Q: How does a small helical binder grip a site where greasy side chains lie among charged and polar ones? That is the problem posed by Prophage Lp2 protein 31 from Paucilactobacillus, possibly represented here by one domain.

The target sequence: MSELGLFEQQTIFSSHIDKEKTQRNVKRLLKDELPRLERIAGESLIKAASMDGMPKAPSRGNSQEDRIVQRLTAHEIIVASIKAIHACSATSEQVLDMLYLQKMSDTMVYMTIGYQKSQFYNHVKPKALMEFSEAFMYDDIKAYK

The starting 70-residue minibinder: EEEEELESALEEFREVIRKLLRFFIRNGSLDSKALKEFFKQNPDAKEVLEKYASAIDLMREKAKDEEEEQ

Predicted complex (target, then binder):
């Protein structure tokens, strides 16, 4: 019986994820870069949903093309991030939404939902960040040992 | 056939996004200056996005909007 090869493959695969670096990458994206990307995109998801009164500039000239290319990349990353948040489990989605879309402090989040501080930092938040990394369509956000 | 071409174009666009995210992870932020530097270092990526941006611009103009013409 040659079960060792399958077991070793599963063990090696699961041990290659650097969870701490992955969580740092996800936090950097969601906390630091999403606000910058919204500015580059020229709209927020809330504004996009109610943009009936917001005209679009025509795409002309080199500087407008460069700006549109930047807006397109920013928009894609924002949309992919929102989709990943909504694809998480209900608890993780709630936590990520409160932290990064509503921009509530960690303390406000765990007090509002009713977690103890240690439970939030040791279990709930790390799980939400890892679920995001698994749901995010661009798996480059994950780090490997 | 048309679906295959759309899938291929979308895949090229997504490959550009992957390269950009690797750039972000290793070297810095995604602000306007960082994006300009990424595209200067990756001119092929800029061409892919310019084609994709043109297609999206045409679709937005066609789908909606009686506002400005260019």
């Amino acid at each position: 019986m040659s079960e060792l090869g399958l077991f070793e493959q599963q063990t090696i695969f699961s041990s290659h994820i650097d969870k701490e670096k992955t969580q740092r990458n996800v936090k950097r994206l969601l906390k630091d870069e999403l606000p910058r990307l919204e500015r580059i995109a020229g709209e927020s998801l809330i504004k996009a949903a109610s943009m009936d009164g917001m005209p679009k500039a025509p795409s002309r000239g080199n500087s407008q093309e460069d700006r549109i290319v930047q807006r397109l990349t920013a928009h894609e990353i924002i949309v992919a991030s929102i989709k990943a948040i909504h694809a998480c489990s209900a608890t993780s989605e709630q936590v990520l939404d409160m932290l990064y879309l509503q921009k509530m402090s960690d303390t406000m989040v765990y007090m509002t939902i009713g977690y103890q501080k240690s439970q939030f930092y040791n279990h709930v938040k790390p799980k939400a960040l890892m679920e995001f990394s698994e749901a995010f369509m661009y798996d480059d956000i994950k780090a490997y040992k | 056939e048309e679906e295959e071409e759309l899938e291929s174009a979308l895949e090229e666009f997504r490959e550009v996004i992957r390269k950009l995210l690797r750039f972000f992870i290793r070297n810095g932020s995604l602000d306007s200056k960082a994006l300009k530097e990424f595209f200067k270092q990756n001119p092929d990526a800029k061409e892919v996005l310019e084609k994709y941006a043109s297609a999206i611009d045409l679709m937005r103009e066609k789908a909606k909007d009686e506002e400005e013409e260019q």

A: It needs to cover the nonpolar patches while leaving polar groups a partner or access to water. All structures and binding effects here are model predictions, with no experiment behind them. Each mutant is compared with the baseline, the best design so far. Mutations are in the binder, and the residues they contact are the target's.

Q: What does S32→A do? This helix 2 serine only grazes the target's I40 and Q70.

A: It is predicted to impair binding severely, and no reliable pose emerges. Such faint contacts don't explain so large an effect. The starting design remains the baseline.

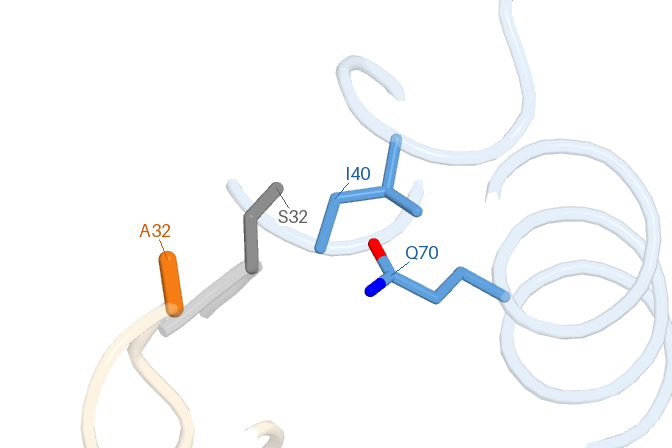
S32→A overlaid on the baseline pose near target I40 and Q70, with the old side chain gray, the new one orange and target residues blue. Dashes in these pictures mark polar contacts in a single prediction; some don't hold up in repeat predictions, and the text doesn't count them.

Q: What about I17→V + L30→N + K36→R? I17 in helix 1 rests on T73, E76 and Y138. Loop residue L30 touches L37 and hydrogen-bonds to E33 through the backbone, while K36 in helix 2 brushes Q70.

A: These are expected to hurt badly and are dropped. The model cannot place the binder with confidence. Shortening I17 and making L30 polar could both weaken packing, but their effects can't be separated.

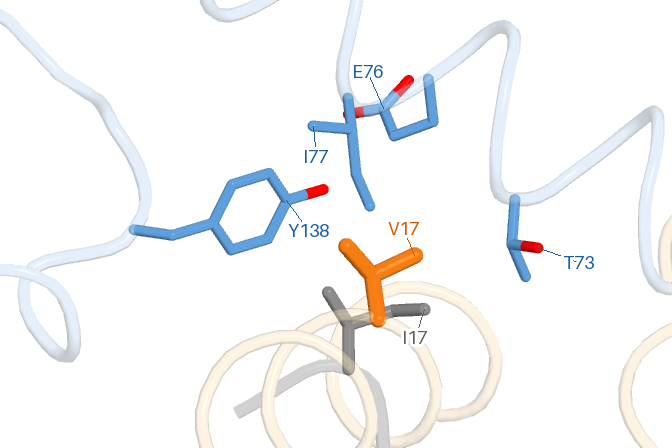
I17→V beside target T73, E76, I77 and Y138.

Q: And I17→T + F39→M + L49→R? Alongside I17's patch, F39 in helix 2 and L49 in helix 3 both cover V69 and T73.

A: Binding is predicted to be greatly impaired, so the baseline stands. No dependable pose results. A hydroxyl and a positive charge replace hydrocarbon at packing positions, which plausibly makes burial costly.

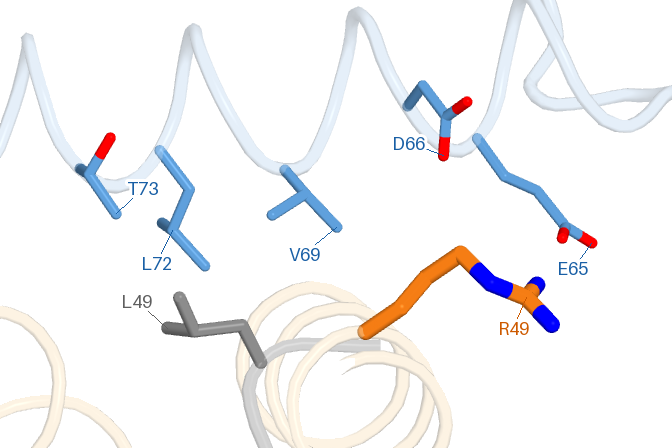
L49→R overlaid on the baseline pose near target V69, L72 and T73.

Q: How does F24→W fare? The helix 1 phenylalanine lies against R28, L29 and E33, with a backbone hydrogen bond to R28.

A: It is predicted to improve binding and joins the baseline. W24 keeps those contacts, reaches N25 and I141, and hydrogen-bonds to E33. Binder L30 also settles against E33, although binder F39 and L49 lose T73. The indole probably suits this mixed patch by offering both a broader face and an NH donor.

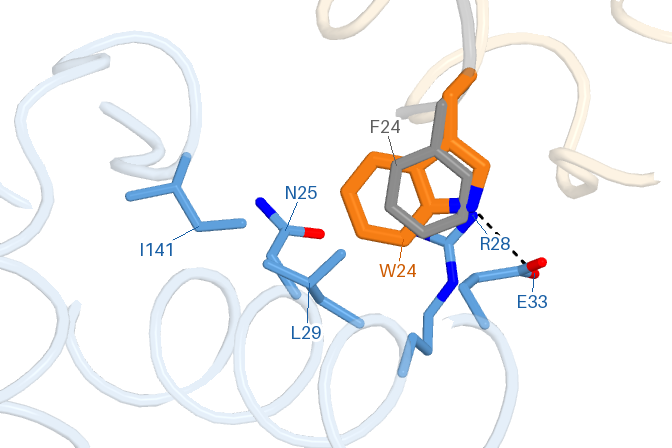
F24→W among target N25, R28, L29, E33 and I141.

Q: What happens with I17→V + L20→A + L30→F? I17 sits on T73, E76 and Y138, its helix 1 neighbor L20 on T73, and L30 now on both E33 and L37.

A: The combination is expected to hurt considerably and is discarded. Its pose is uncertain. Trimming two side chains may leave a hollow over T73, or the phenyl ring may crowd the loop.

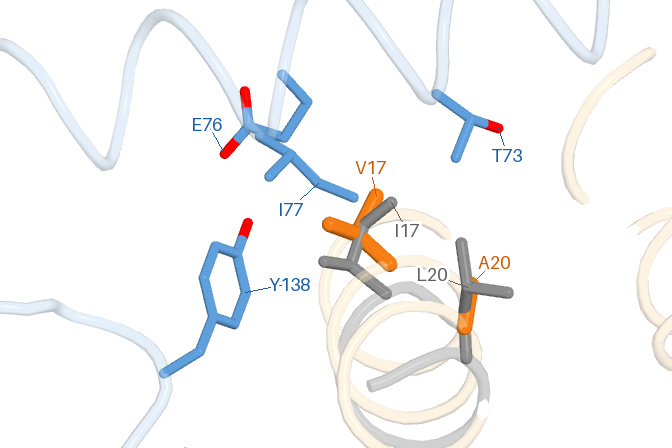
I17→V + L20→A overlaid on the baseline pose near target T73, E76 and Y138.

Q: Consider I25→L + L35→I + R60→Q. I25 in helix 1 skims N25, R28, D140 and I141. L35 in helix 2 contacts I40 and Q70, and the binder's R60 in helix 3 hydrogen-bonds to the backbone of A57.

A: Together they are expected to help, and all are kept. L25 nestles against N25, I35 retains Q70 but gives up I40, and Q60 bonds to the backbone of P58. Elsewhere, binder R18 gains a salt bridge to D139, binder K36 meets Q70, and binder W24 leaves N25. Different branching may let the helices seat better, though no single mutation can be credited.

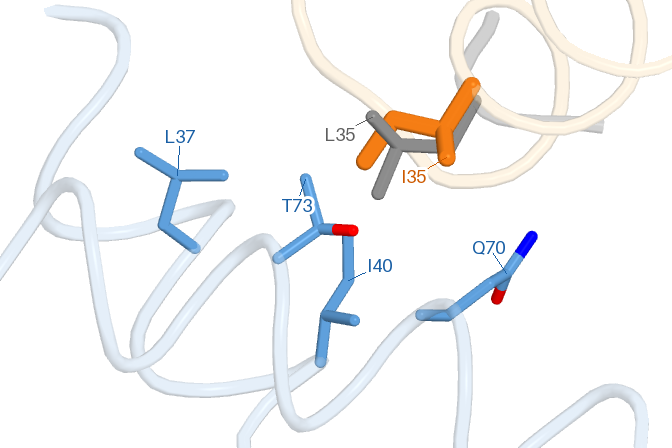
L35→I near target L37, I40, Q70 and T73.

Q: What of F39→Y + L49→V + D57→N? F39 and L49 now touch only V69, and D57 in helix 3 forms a salt bridge with the target's R60.

A: This mutant is predicted to improve binding and becomes the baseline. Y39 covers V69 and T73 and hydrogen-bonds to T73, V49 touches V69 and L72, and N57 has no lasting partner. Binder I35 gains T73 and binder R18 bonds to the M137 backbone, while binder K36 and Q60 lose their holds on Q70 and P58. Better packing and hydrogen bonding around T73 may outweigh the lost salt bridge, but the mutations are not isolated.

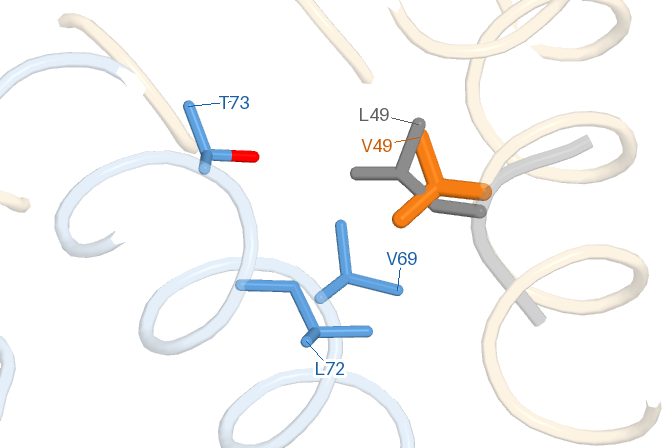
L49→V beside target V69, L72 and T73.

Q: And L21→P + L25→V + E50→G? In helix 1, L21 leans on F136 and Y138, and L25 on N25. E50 in helix 3 is near the similarly charged E65.

A: The set is predicted to impair binding sharply and is rejected. No credible pose is found. Proline and glycine both tend to destabilize helices, which could swamp any relief of charge repulsion.

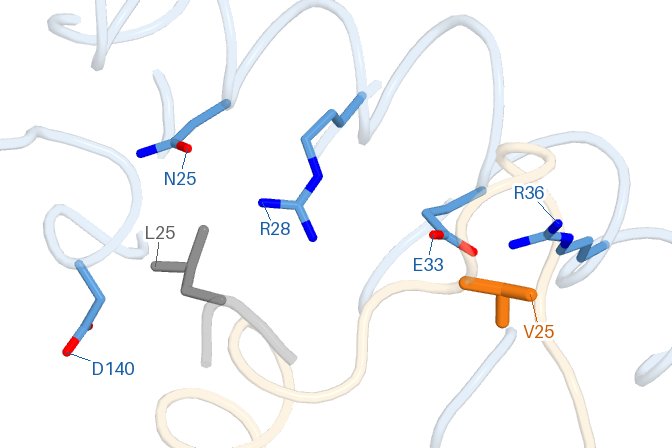
L25→V overlaid on the baseline pose near target N25, R28 and D140.

Q: What does R22→K + S32→A + I56→L bring? R22 in helix 1 forms a salt bridge with D140. S32 now lies against I40 and bonds to Q70 through both side chain and backbone, and I56 in helix 3 hardly reaches L72.

A: Predicted binding is about the same, so the baseline holds. K22 preserves the salt bridge, A32 loses only the side-chain bond, and L56 meets P55 and A57. Binder F13 and Y52 pick up T73 and L72, respectively. These conservative swaps seem to preserve what matters.

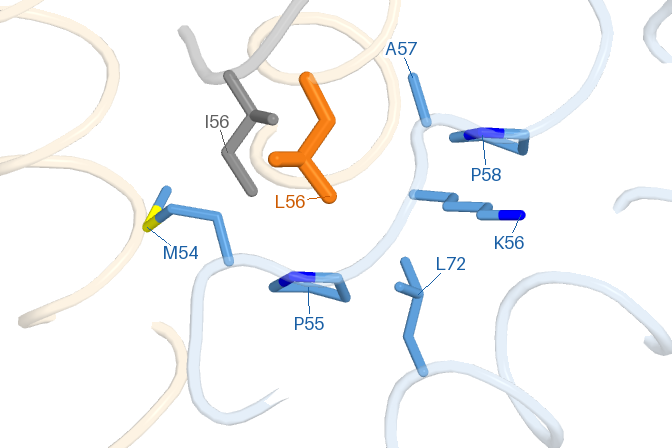
I56→L near target P55, A57 and L72.

Q: How about F13→M + L21→W + S32→T? F13 in helix 1 covers L72 and E76, L21 meets F136 and Y138, and S32 holds I40 and Q70.

A: They are expected to hurt substantially, and none is kept. M13 trades E76 for T73, W21 adds L29, and T32 loses the bonds to Q70. Binder W24 shifts from L29 to N25. Binder L25 gains D140, but binder R18 loses its salt bridge there and binder R22 its packing. Extra bulk at 21 or 32 may pry neighbors out of place.

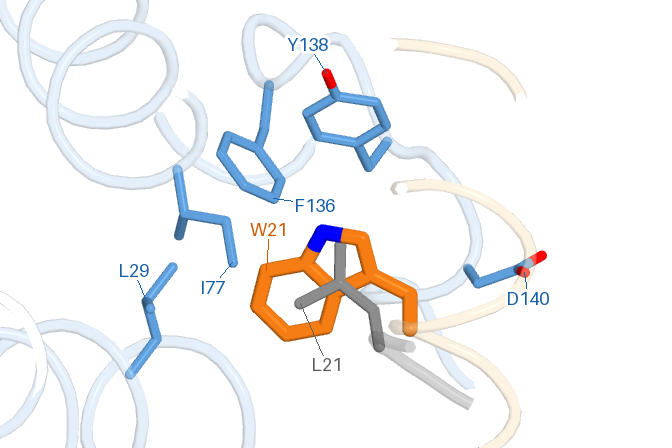
L21→W among target L29, F136, Y138 and D140.

Q: What is the effect of R18→P + D31→W + S32→Q? R18 in helix 1 forms salt bridges with D139 and D140, rests on Y138 and bonds to the M137 backbone. Loop residue D31 grazes E33, R36 and I40, next to S32 at I40 and Q70.

A: Binding is predicted to be heavily impaired, leaving the baseline in place. The binder has no convincing pose. Proline cannot make those salt bridges and likely distorts the helix, while the larger residues may not fit near I40.

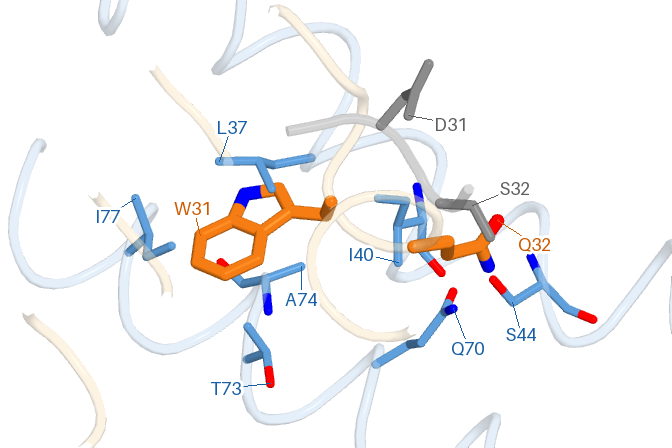
D31→W + S32→Q overlaid on the baseline pose near target L37, I40 and Q70.

Q: What about E50→L alone, replacing the glutamate close to the target's E65?

A: It is expected neither to help nor to hurt appreciably, and is not adopted. L50 lies against E65 and V69. Perhaps water already screens the repulsion, so removing it gains little.

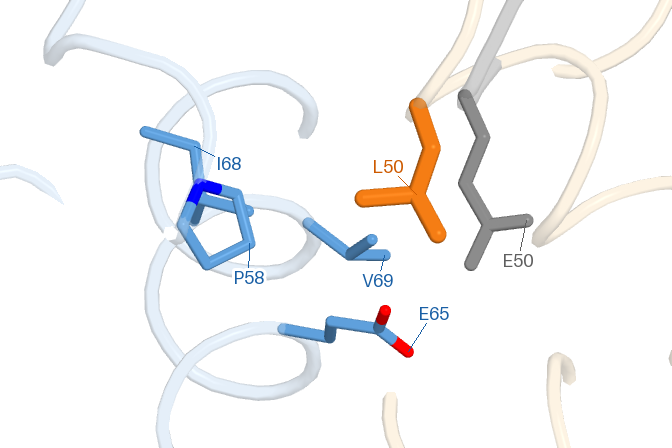
E50→L beside target E65, I68 and V69.

Q: And R14→Y + I17→F + W24→L? R14 in helix 1 forms a salt bridge with E76 and touches M137 and Y138, near the positive K83. I17 occupies T73, E76 and Y138, and W24 spans R28, L29, E33 and I141.

A: This is expected to hurt a great deal and is set aside. No trustworthy pose remains. The new side chains can supply neither the salt bridge nor the indole hydrogen bond, and F17 may be too bulky, so several causes are possible.

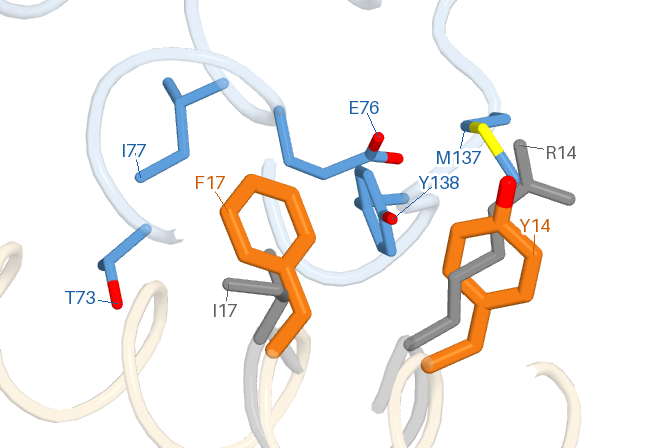
R14→Y + I17→F overlaid on the baseline pose near target E76, M137 and Y138.

Q: What does S32→A do alone in this baseline, where the serine contacts I40 and bonds to Q70?

A: Predicted binding barely changes, and serine stays. A32 keeps I40 and the backbone bond to Q70, so the hydroxyl appears dispensable here. The same mutation was predicted to impair the starting design severely, perhaps because that interface had less support elsewhere.

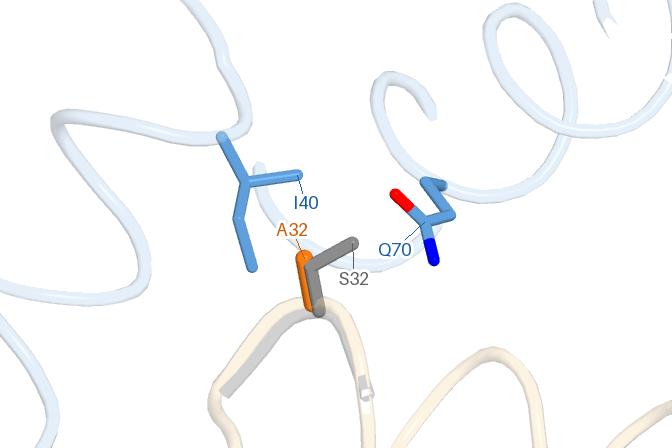
S32→A beside target I40 and Q70.

Q: And S32→A + V48→I + E50→L? S32 is at I40 and Q70, E50 is near E65, and V48 in helix 3 has no regular target contact.

A: Binding is expected to stay roughly level, as does the baseline. A32 keeps its packing and backbone bond, L50 meets E65 and V69, and I48 remains off the interface. The main contacts probably go undisturbed.

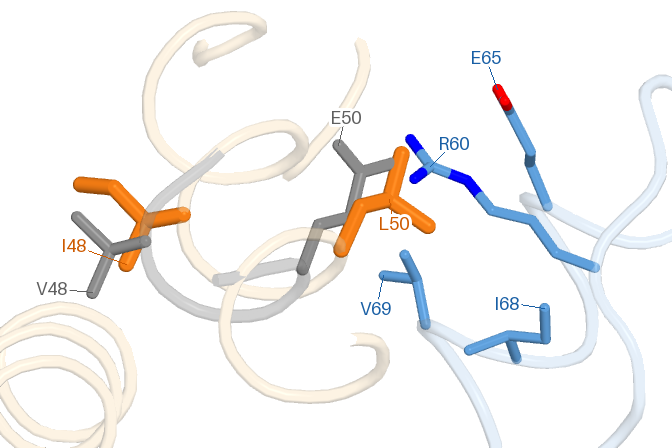
V48→I + E50→L near target E65, I68 and V69.

Q: What about L21→Q + S32→A + K36→Q? L21 rests on F136 and Y138, S32 engages I40 and Q70, and K36 only brushes Q70.

A: They are predicted to impair binding markedly and are not retained. The binder shifts, Q21 scarcely reaches Y138, and A32 and Q36 have no stable partners. Binder R18 loses Y138 and both salt bridges. Since this baseline tolerates S32→A, the likeliest cause is a polar amide facing aromatic rings, though K36→Q may contribute.

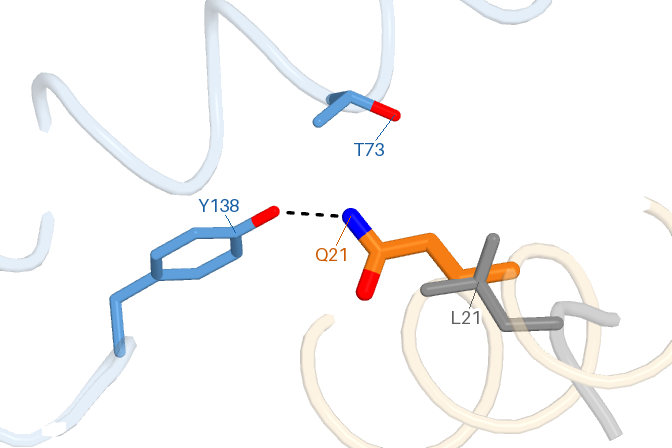
L21→Q near target T73 and Y138, with the old binder overlaid on the new pose.

Q: Which design comes out best overall?

A: The one carrying F24→W + I25→L + L35→I + F39→Y + L49→V + D57→N + R60→Q. Its interface is modelled confidently, and its binding is predicted to improve greatly over the start.

Its sequence: EEEEELESALEEFREVIRKLLRFWLRNGSLDSKAIKEFYKQNPDAKEVVEKYASAINLMQEKAKDEEEEQ

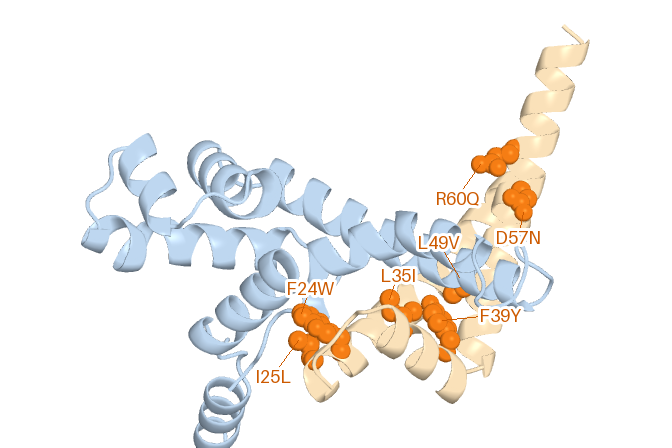
The final complex, with the target pale blue, the binder pale orange and side chains that differ from the start as orange spheres.

Q: What does this target want from a binder?

A: The predictions favor an intact helix 1 with a nonpolar face: binder F13 on target L72 and E76, I17 on T73 and Y138, and L21 on F136 and Y138. Tryptophan at binder position 24 has the clearest support, covering target L29 and bonding to E33. Positive side chains at binder 14, 18 and 22 pair with target E76, D139 and D140.

Beyond that helix, the favored design sets binder L30 on target L37, keeps a small residue at 32, and covers the target's V69 to T73 stretch with binder I35, Y39 and V49. Binder K46 pairs with target D66, while position 50 accepts glutamate or leucine.

The predictions argue against helix prolines, polar residues at binder 17, 21, 30 or 49, resizing 17, and extra bulk at 21 or 32. Those warnings come from combined mutations, so each is tentative.